Q: The target is a STAS/SEC14 domain-containing protein from Pseudomonadota: MGHTVFLSDCGRFVGCRVHEDVTIERARRFTEDTVAFGKARRITLFLYDVRGARNIETVFHNYRFANEDMARLNVNRAGSVAVVTDPDDHSHDFVETAVRNAGYDVRMFGDYDSAVCWLLTRQRPALGAQQ

The starting binder is a nanobody, numbered sequentially along its chain: QVQLQESGGGLEQAGDSLRLSCAASGLPSSTYISGWFRQAPGKEREFVAYISSSGGSTYYTNSVKGRFTISRDNAKNTVYLQMNSLKPEDTAVYYCARARYGRLNRNLENVDYWGQGTQVTVSS

Structure prediction before any mutation:
């Protein structure tokens, strides 16, 4: 498998571990699988772990992914997404910018634990959330 | 109101050690990633060290690996930079940073809070 979709131990977010370098076709597949898994469980928090996987796609294809594919794949604009990269991996920077500019709550992290911590603050904004 | 208070800067000789501290108030320490940056005269502010919100992950710019150690004490809401084997090239104003997200070594715009800076001067 090129990716593994899982429910977090706490049950509050869906994770996707990406095992191979990211092309637009692979991104469509792992996004679709991950979104479907979360939708089936009414989960709106997602973590994509792309450590060890570089984005090898062109700027144009990443732009189209952010502006066309995410909508086609029904990525929830009200949800939140954390992306975990290797600290020195620059290859995902453009797609983060493009996806955020397209109106999605997506943030990059250099470690898994900080990503989870942030994701868990995004849920339940109606109860006790002070920012 | 969030405030970051840096301390520990000063004048040192090459080869000496120095420990910087950054105490924070007005934010929960365990939900912020933290880092240290430095700015030498005439240069841009550059990344030095990163520590995850839990303290479980750290990474460093290449020129300080093996010499500098970042750590944190979330109970005291304080982040530290232990600087060993100081070199004249380490001379700079050192800034601590807190952020809710980001890698700090890629995009300075992700920093939510900066300290005021503390001068470190290393003479040969």
């Amino acid at each position: 498998m090129g990716h593994t979709v899982f429910l977090s131990d706490c049950g509050r977010f869906v994770g996707c571990r990406v095992h191979e370098d990211v092309t637009i076709e692979r991104a469509r597949r792992f996004t679709e699988d991950t979104v479907a898994f979360g939708k089936a469980r009414r989960i709106t928090l997602f973590l994509y772990d792309v450590r060890g996987a570089r984005n090898i796609e062109t700027v144009f294809h990443n732009y189209r992914f952010a502006n066309e594919d995410m909508a086609r794949l029904n990525v929830n604009r009200a949800g939140s997404v954390a992306v975990v990269t290797d600290p020195d991996d620059h290859s995902h920077d453009f797609v983060e910018t493009a996806v955020r500019n397209a109106g999605y709550d997506v943030r990059m992290f250099g470690d898994y634990d900080s990503a989870v911590c942030w994701l868990l603050t995004r849920q339940r904004p109606a109860l006790g959330a002070q920012q | 109101q969030v405030q970051l208070q840096e301390s520990g800067g000063g004048l040192e000789q090459a080869g000496d050690s120095l420990r910087l501290s950054c105490a924070a108030s007005g934010l929960p320490s365990s939900t912020y990633i933290s880092g240290w940056f430095r700015q030498a005269p005439g240069k841009e502010r550059e990344f030095v060290a990163y520590i995850s919100s839990s303290g479980g992950s750290t990474y460093y710019t290449n020129s300080v690996k093996g010499r500098f150690t970042i750590s944190r004490d979330n109970a005291k809401n304080t982040v530290y930079l232990q600087m060993n084997s100081l070199k004249p090239e380490d001379t700079a104003v050192y800034y601590c940073a807190r952020a809710r997200y980001g890698r700090l070594n890629r995009n300075l715009e992700n920093v939510d809070y900066w300290g005021q800076g503390t001068q470190v001067t290393v003479s040969s």

All structures and binding outcomes here are computed predictions, not measurements.

The binder's Y50, in CDR2, hydrogen-bonds to target D111. Does Y50D improve affinity?

A: No, predicted affinity drops sharply, and no reliable pose emerges. Aspartate probably falls short of that bond and brings negative charge near an acidic residue. The starting design remains the baseline.

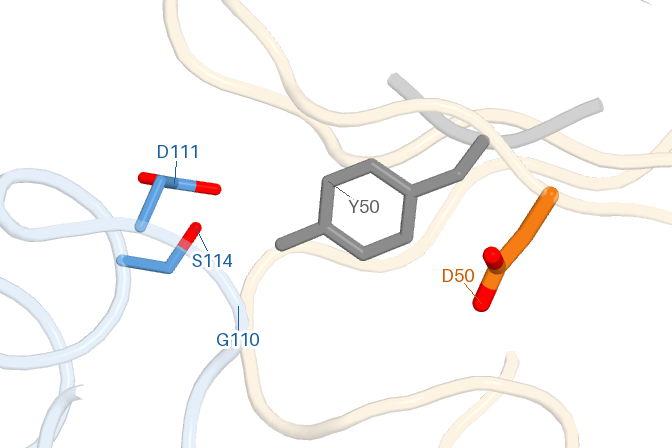
Y50D near target G110, D111 and S114, with the old side chain gray, the new one orange and target residues blue. These views use one predicted model apiece and draw its polar contacts as dashes; the text goes by what most predictions agree on, which may be fewer bonds.

Q: I33 in CDR1 grazes target S114. Is I33L neutral for binding?

A: No, it is predicted to be very detrimental. So light a contact doesn't explain the loss.

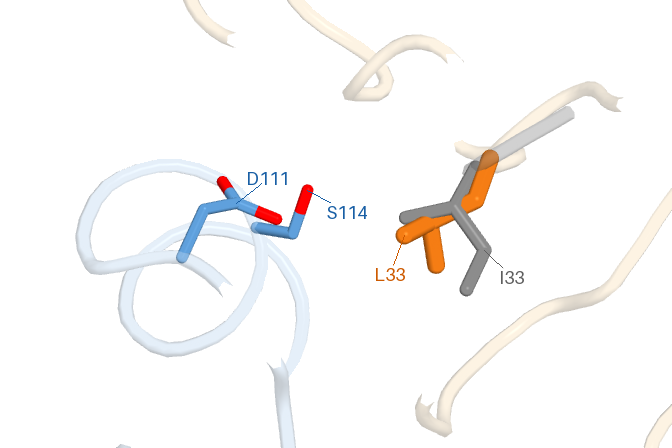
I33L beside target D111 and S114.

Q: R103 in CDR3 forms a salt bridge with target D93, hydrogen-bonds to T85 and the D89 backbone, and rests against F109 and G110. Should R103Q go into affinity maturation?

A: No, it badly undermines modelled binding. Glutamine is shorter and uncharged, so it probably cannot sustain that polar network.

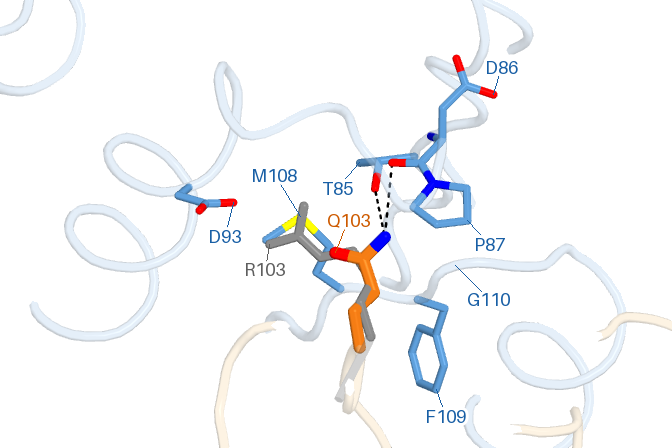
R103Q among target T85, D93, F109 and G110.

Q: In CDR1, P28 and S29 make no lasting contact and I33 brushes target S114; CDR3's N105 hydrogen-bonds to the target's P87 backbone. Does P28T/S29A/I33S/N105P bind more tightly than the baseline?

A: No, predicted binding is far weaker. Proline cannot donate that hydrogen bond and may distort CDR3, though any of the four mutations could contribute.

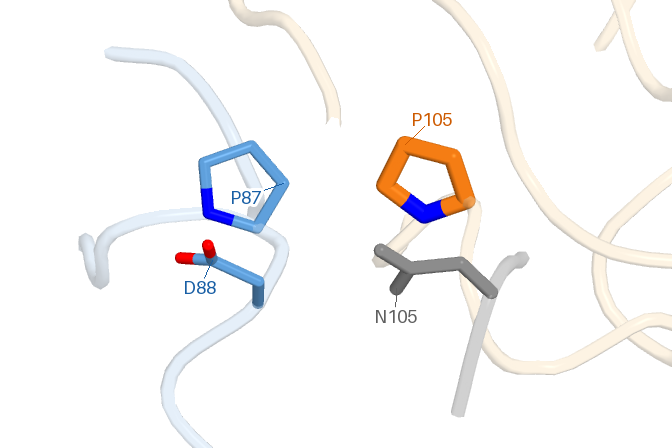
N105P beside target P87 and D88.

Q: R106 in CDR3 lies against target H90 and hydrogen-bonds to it. Would skipping R106V mean missing a better binder?

A: No, computed binding declines steeply. Valine likely lacks the reach and polar groups this position needs.

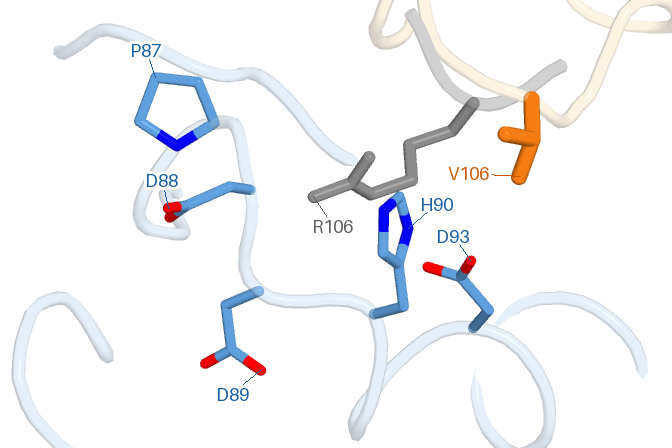
R106V near target H90 and D93.

Q: CDR2's S57 and Y59 touch target D111 and P87, respectively. CDR3's Y101 and R106 hydrogen-bond to target R107 and H90. What does S57W/Y59S/Y101F/R106Y do to affinity?

A: It greatly lowers predicted affinity. Losing the Y101 hydroxyl or crowding position 57 may matter, but these effects cannot be separated from the others.

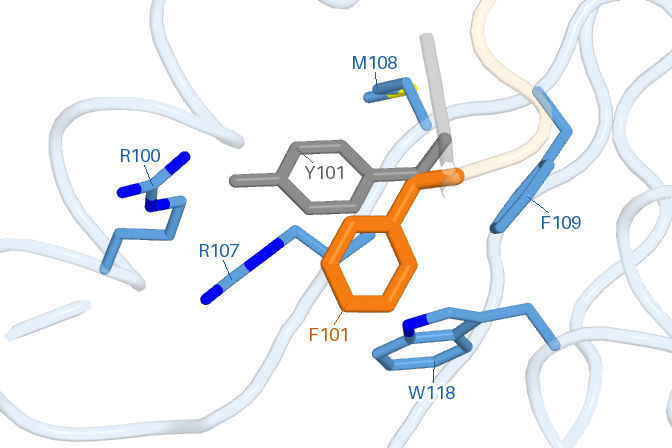
Y101F overlaid on the baseline pose, near target R107, F109 and W118.

Q: I33 skims target S114, and Y59 meets target P87. In CDR3, R100 skims target F109 and W118, while G102 bonds backbone to backbone with target M108. Does I33S/Y59V/R100L/G102I improve affinity?

A: No, expected affinity falls a long way. One possible cause is that branched isoleucine obstructs the close approach glycine allows to the target strand.

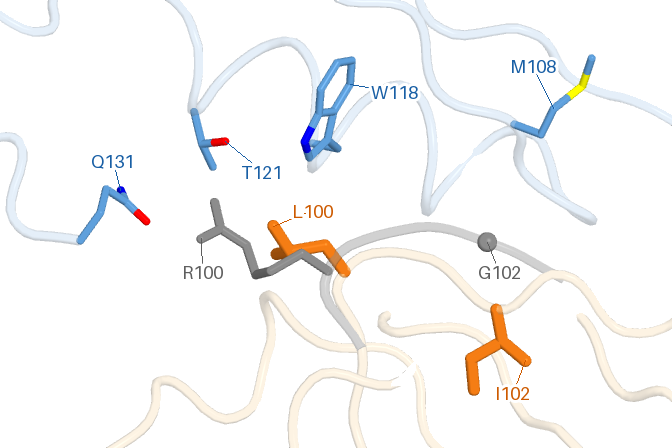
R100L/G102I overlaid on the baseline pose, near target M108, W118 and T121.

Q: CDR2's S52 sits against target D111, and R100 lightly touches target F109 and W118. G102 and N105 bond to the target backbone at M108 and P87. Is S52A/R100S/G102K/N105H neutral?

A: No, it is strongly detrimental in the prediction. Both bonds to the target backbone may suffer, although no single mutation can be blamed.

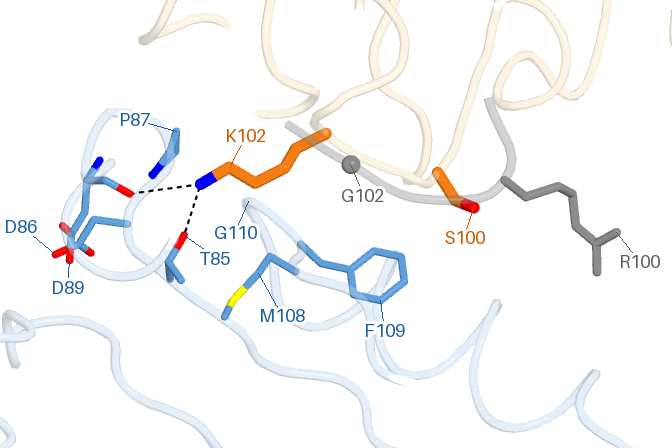
R100S/G102K near target P87, M108 and F109.

Q: Y59 rests on target P87. Does Y59K belong in affinity maturation?

A: No, it severely weakens modelled binding. Aromatic rings stack well on proline, and a flexible, charged lysine is probably a poor substitute.

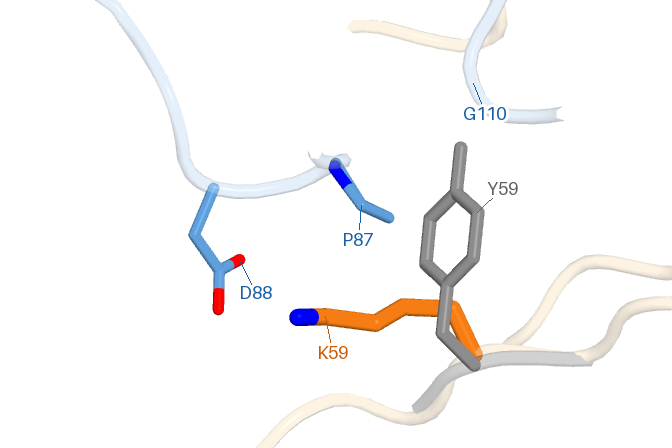
Y59K overlaid on the baseline pose, near target P87, D88 and G110.

Q: S54 in CDR2 only just reaches target D113. Does S54D bind more tightly than the baseline?

A: No, predicted binding is much weaker, plausibly because the two aspartates repel each other.

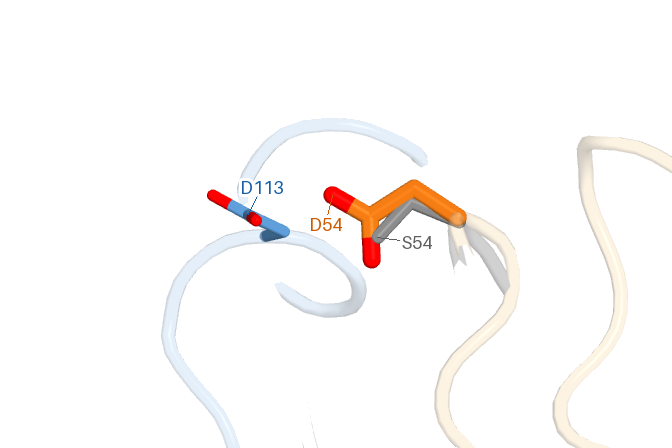
S54D overlaid on the baseline pose, beside target D113.

Q: CDR1's S30 and I33 graze target C117 and S114. CDR2's S53 bonds through its backbone to target S114, and Y101 engages target R107 and F109. Would dropping S30E/I33L/S53A/Y101I mean missing a better binder?

A: No, computed binding declines heavily. I33L is damaging alone, and removing the Y101 ring may add to the harm.

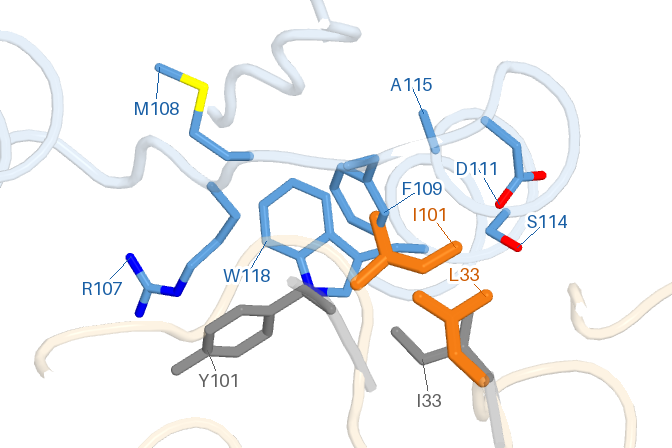
I33L/Y101I overlaid on the baseline pose, near target R107, F109 and S114.

Q: Y50 and R106 hydrogen-bond to target D111 and H90, Y59 contacts target P87, and R100 brushes target F109 and W118. Tell me what Y50F/Y59T/R100G/R106P does to affinity.

A: It lowers predicted affinity drastically. Like every variant so far, it has no dependable pose from which to read new contacts. Lost hydrogen bonds and an altered CDR3 shape are plausible causes.

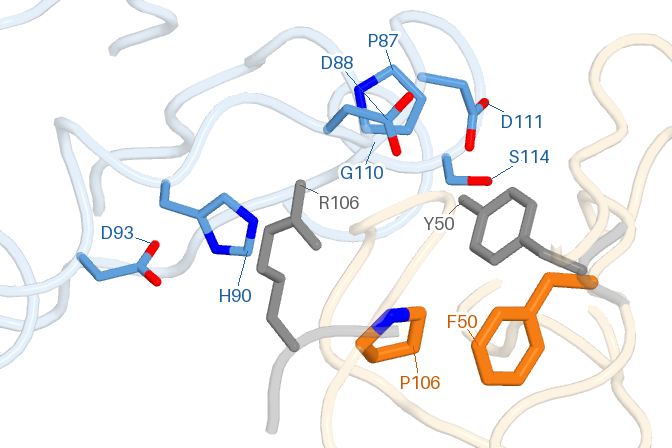
Y50F/R106P overlaid on the baseline pose, near target H90, D93 and D111.

Q: S30 grazes target C117, and R103 holds its polar network with target T85, D89 and D93. CDR2's G56 and CDR3's L108 have no stable contact. Does S30E/G56R/R103V/L108Q improve affinity?

A: Yes, predicted affinity improves, and this design becomes the baseline. R56 forms a salt bridge with target D113. V103 gives up the polar network and nestles against target P87, M108, F109 and G110. E30 still only grazes the target, and Q108 stays unengaged.

The new charge pair and nonpolar packing may offset the loss of R103 in a way glutamine alone cannot, but none of the four mutations is isolated.

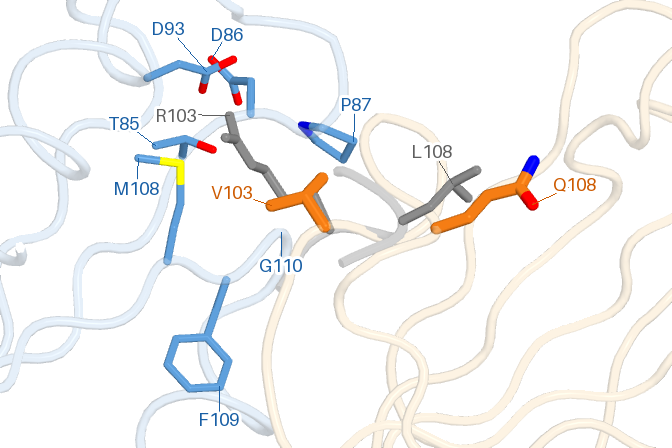
R103V/L108Q with target P87, D93, M108, F109 and G110.

Q: In this baseline, S54 hydrogen-bonds to target D113. Is S54G neutral?

A: No, it is predicted to be beneficial, and it joins the baseline. G54 bonds to target D113 through its backbone, S53 gains packing against target S114 and C117, and R106 gains a hydrogen bond to target T85. Glycine's flexibility probably lets CDR2 settle against the target helix.

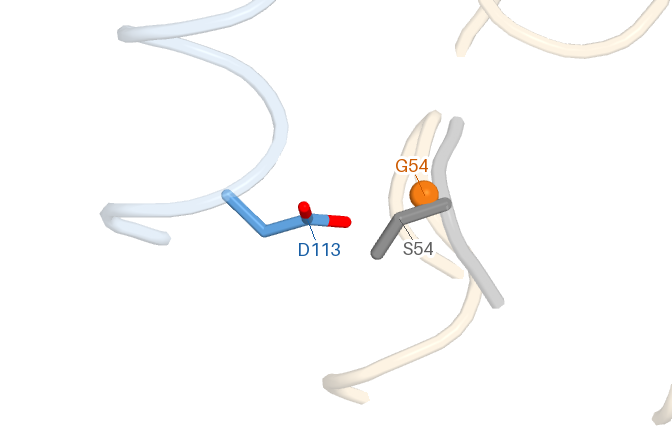
S54G beside target D113.

Q: Y59 touches target P87, Y101 meets target R107, F109 and W118, and V103 covers target P87 and M108 through G110. R106 now has a salt bridge to target D93. Should Y59M/Y101E/V103T/R106I go into affinity maturation?

A: No, modelled binding is far poorer, with no trustworthy pose. Removing two aromatic rings and a salt bridge likely costs too much.

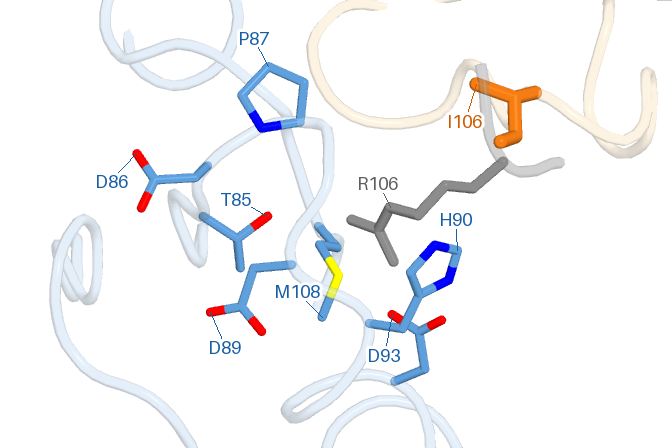
R106I overlaid on the baseline pose, near target T85, H90 and D93.

Q: S53 fits against target S114 and C117, Y59 against target P87, and Y101 against target R107, F109 and W118. R106 engages target T85, P87, H90 and D93. Does S53K/Y59W/Y101G/R106G bind more tightly than the baseline?

A: No, predicted binding is much weaker and the pose is uncertain. The glycines remove two well-connected side chains, while the larger residues may crowd CDR2.

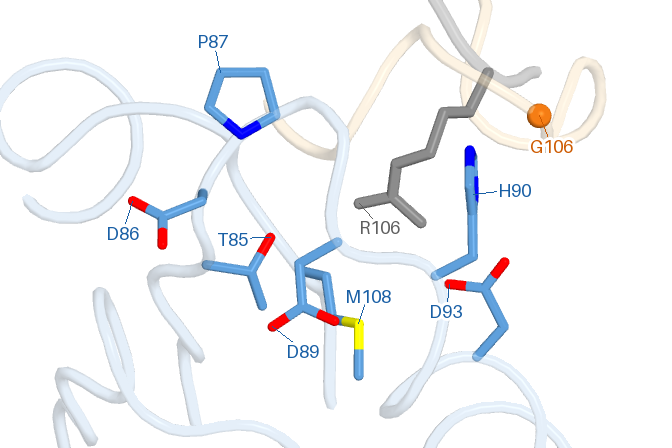
R106G near target T85, P87, H90 and D93.

Q: Y50 now bonds to the target's G110 backbone, S53 bonds to target S114, V103 lies against target P87 and M108 through G110, and R106 pairs with target D93. Would omitting Y50K/S53K/V103I/R106N mean missing a better binder?

A: No, computed binding declines sharply, leaving no clear pose. Asparagine cannot keep the salt bridge, and the lysines may fit poorly. The effect of V103I alone is unknown.

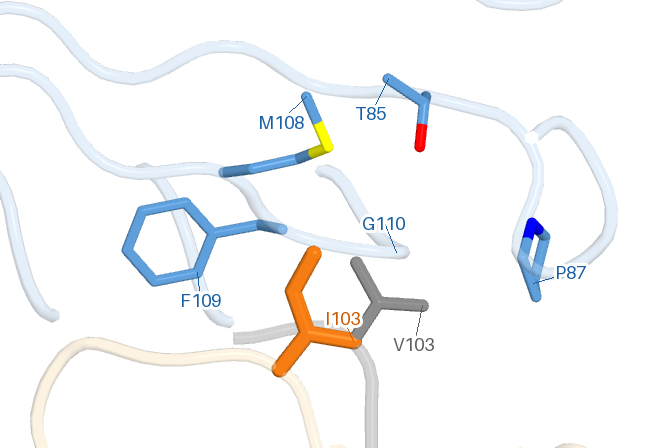
V103I overlaid on the baseline pose, near target P87, M108 and F109.

Q: Which design is best overall?

A: S30E/S54G/G56R/R103V/L108Q has a confidently modelled interface and is predicted to bind far better than the start: QVQLQESGGGLEQAGDSLRLSCAASGLPSETYISGWFRQAPGKEREFVAYISSGGRSTYYTNSVKGRFTISRDNAKNTVYLQMNSLKPEDTAVYYCARARYGVLNRNQENVDYWGQGTQVTVSS

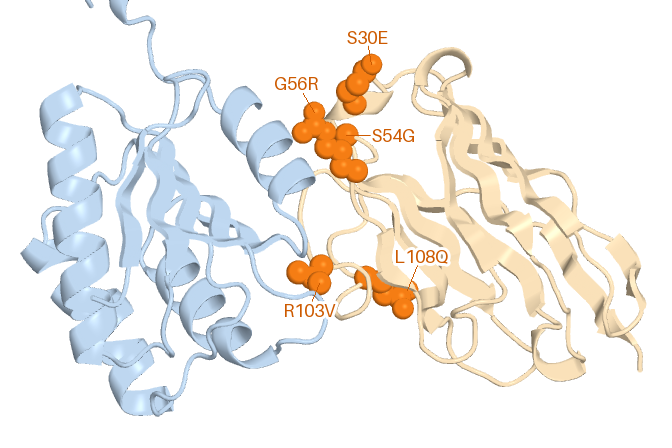
The final complex, with the target pale blue, the binder pale orange and side chains that differ from the start as orange spheres.

Q: What does this target want from a binder?

A: The predictions favor a CDR3 that follows the target strand from R107 to F109, with tyrosine at binder position 101, glycine at 102 for backbone pairing and, alongside the other retained mutations, valine at 103. The binder's Y59 and N105 hold target P87, while its long, positive R106 reaches target T85, H90 and D93.

In CDR2, they favor small residues at 52 through 55 that hydrogen-bond to target D113 and S114. Nearby, Y50 bonds to the target's G110 backbone, and R56 lies against target D113, though without a salt bridge in the final model.

They disfavor aspartate at binder positions 50 and 54, facing the acidic target surface, as well as lysine at 59, glutamine at 103, valine at 106 and even the conservative swap to leucine at 33.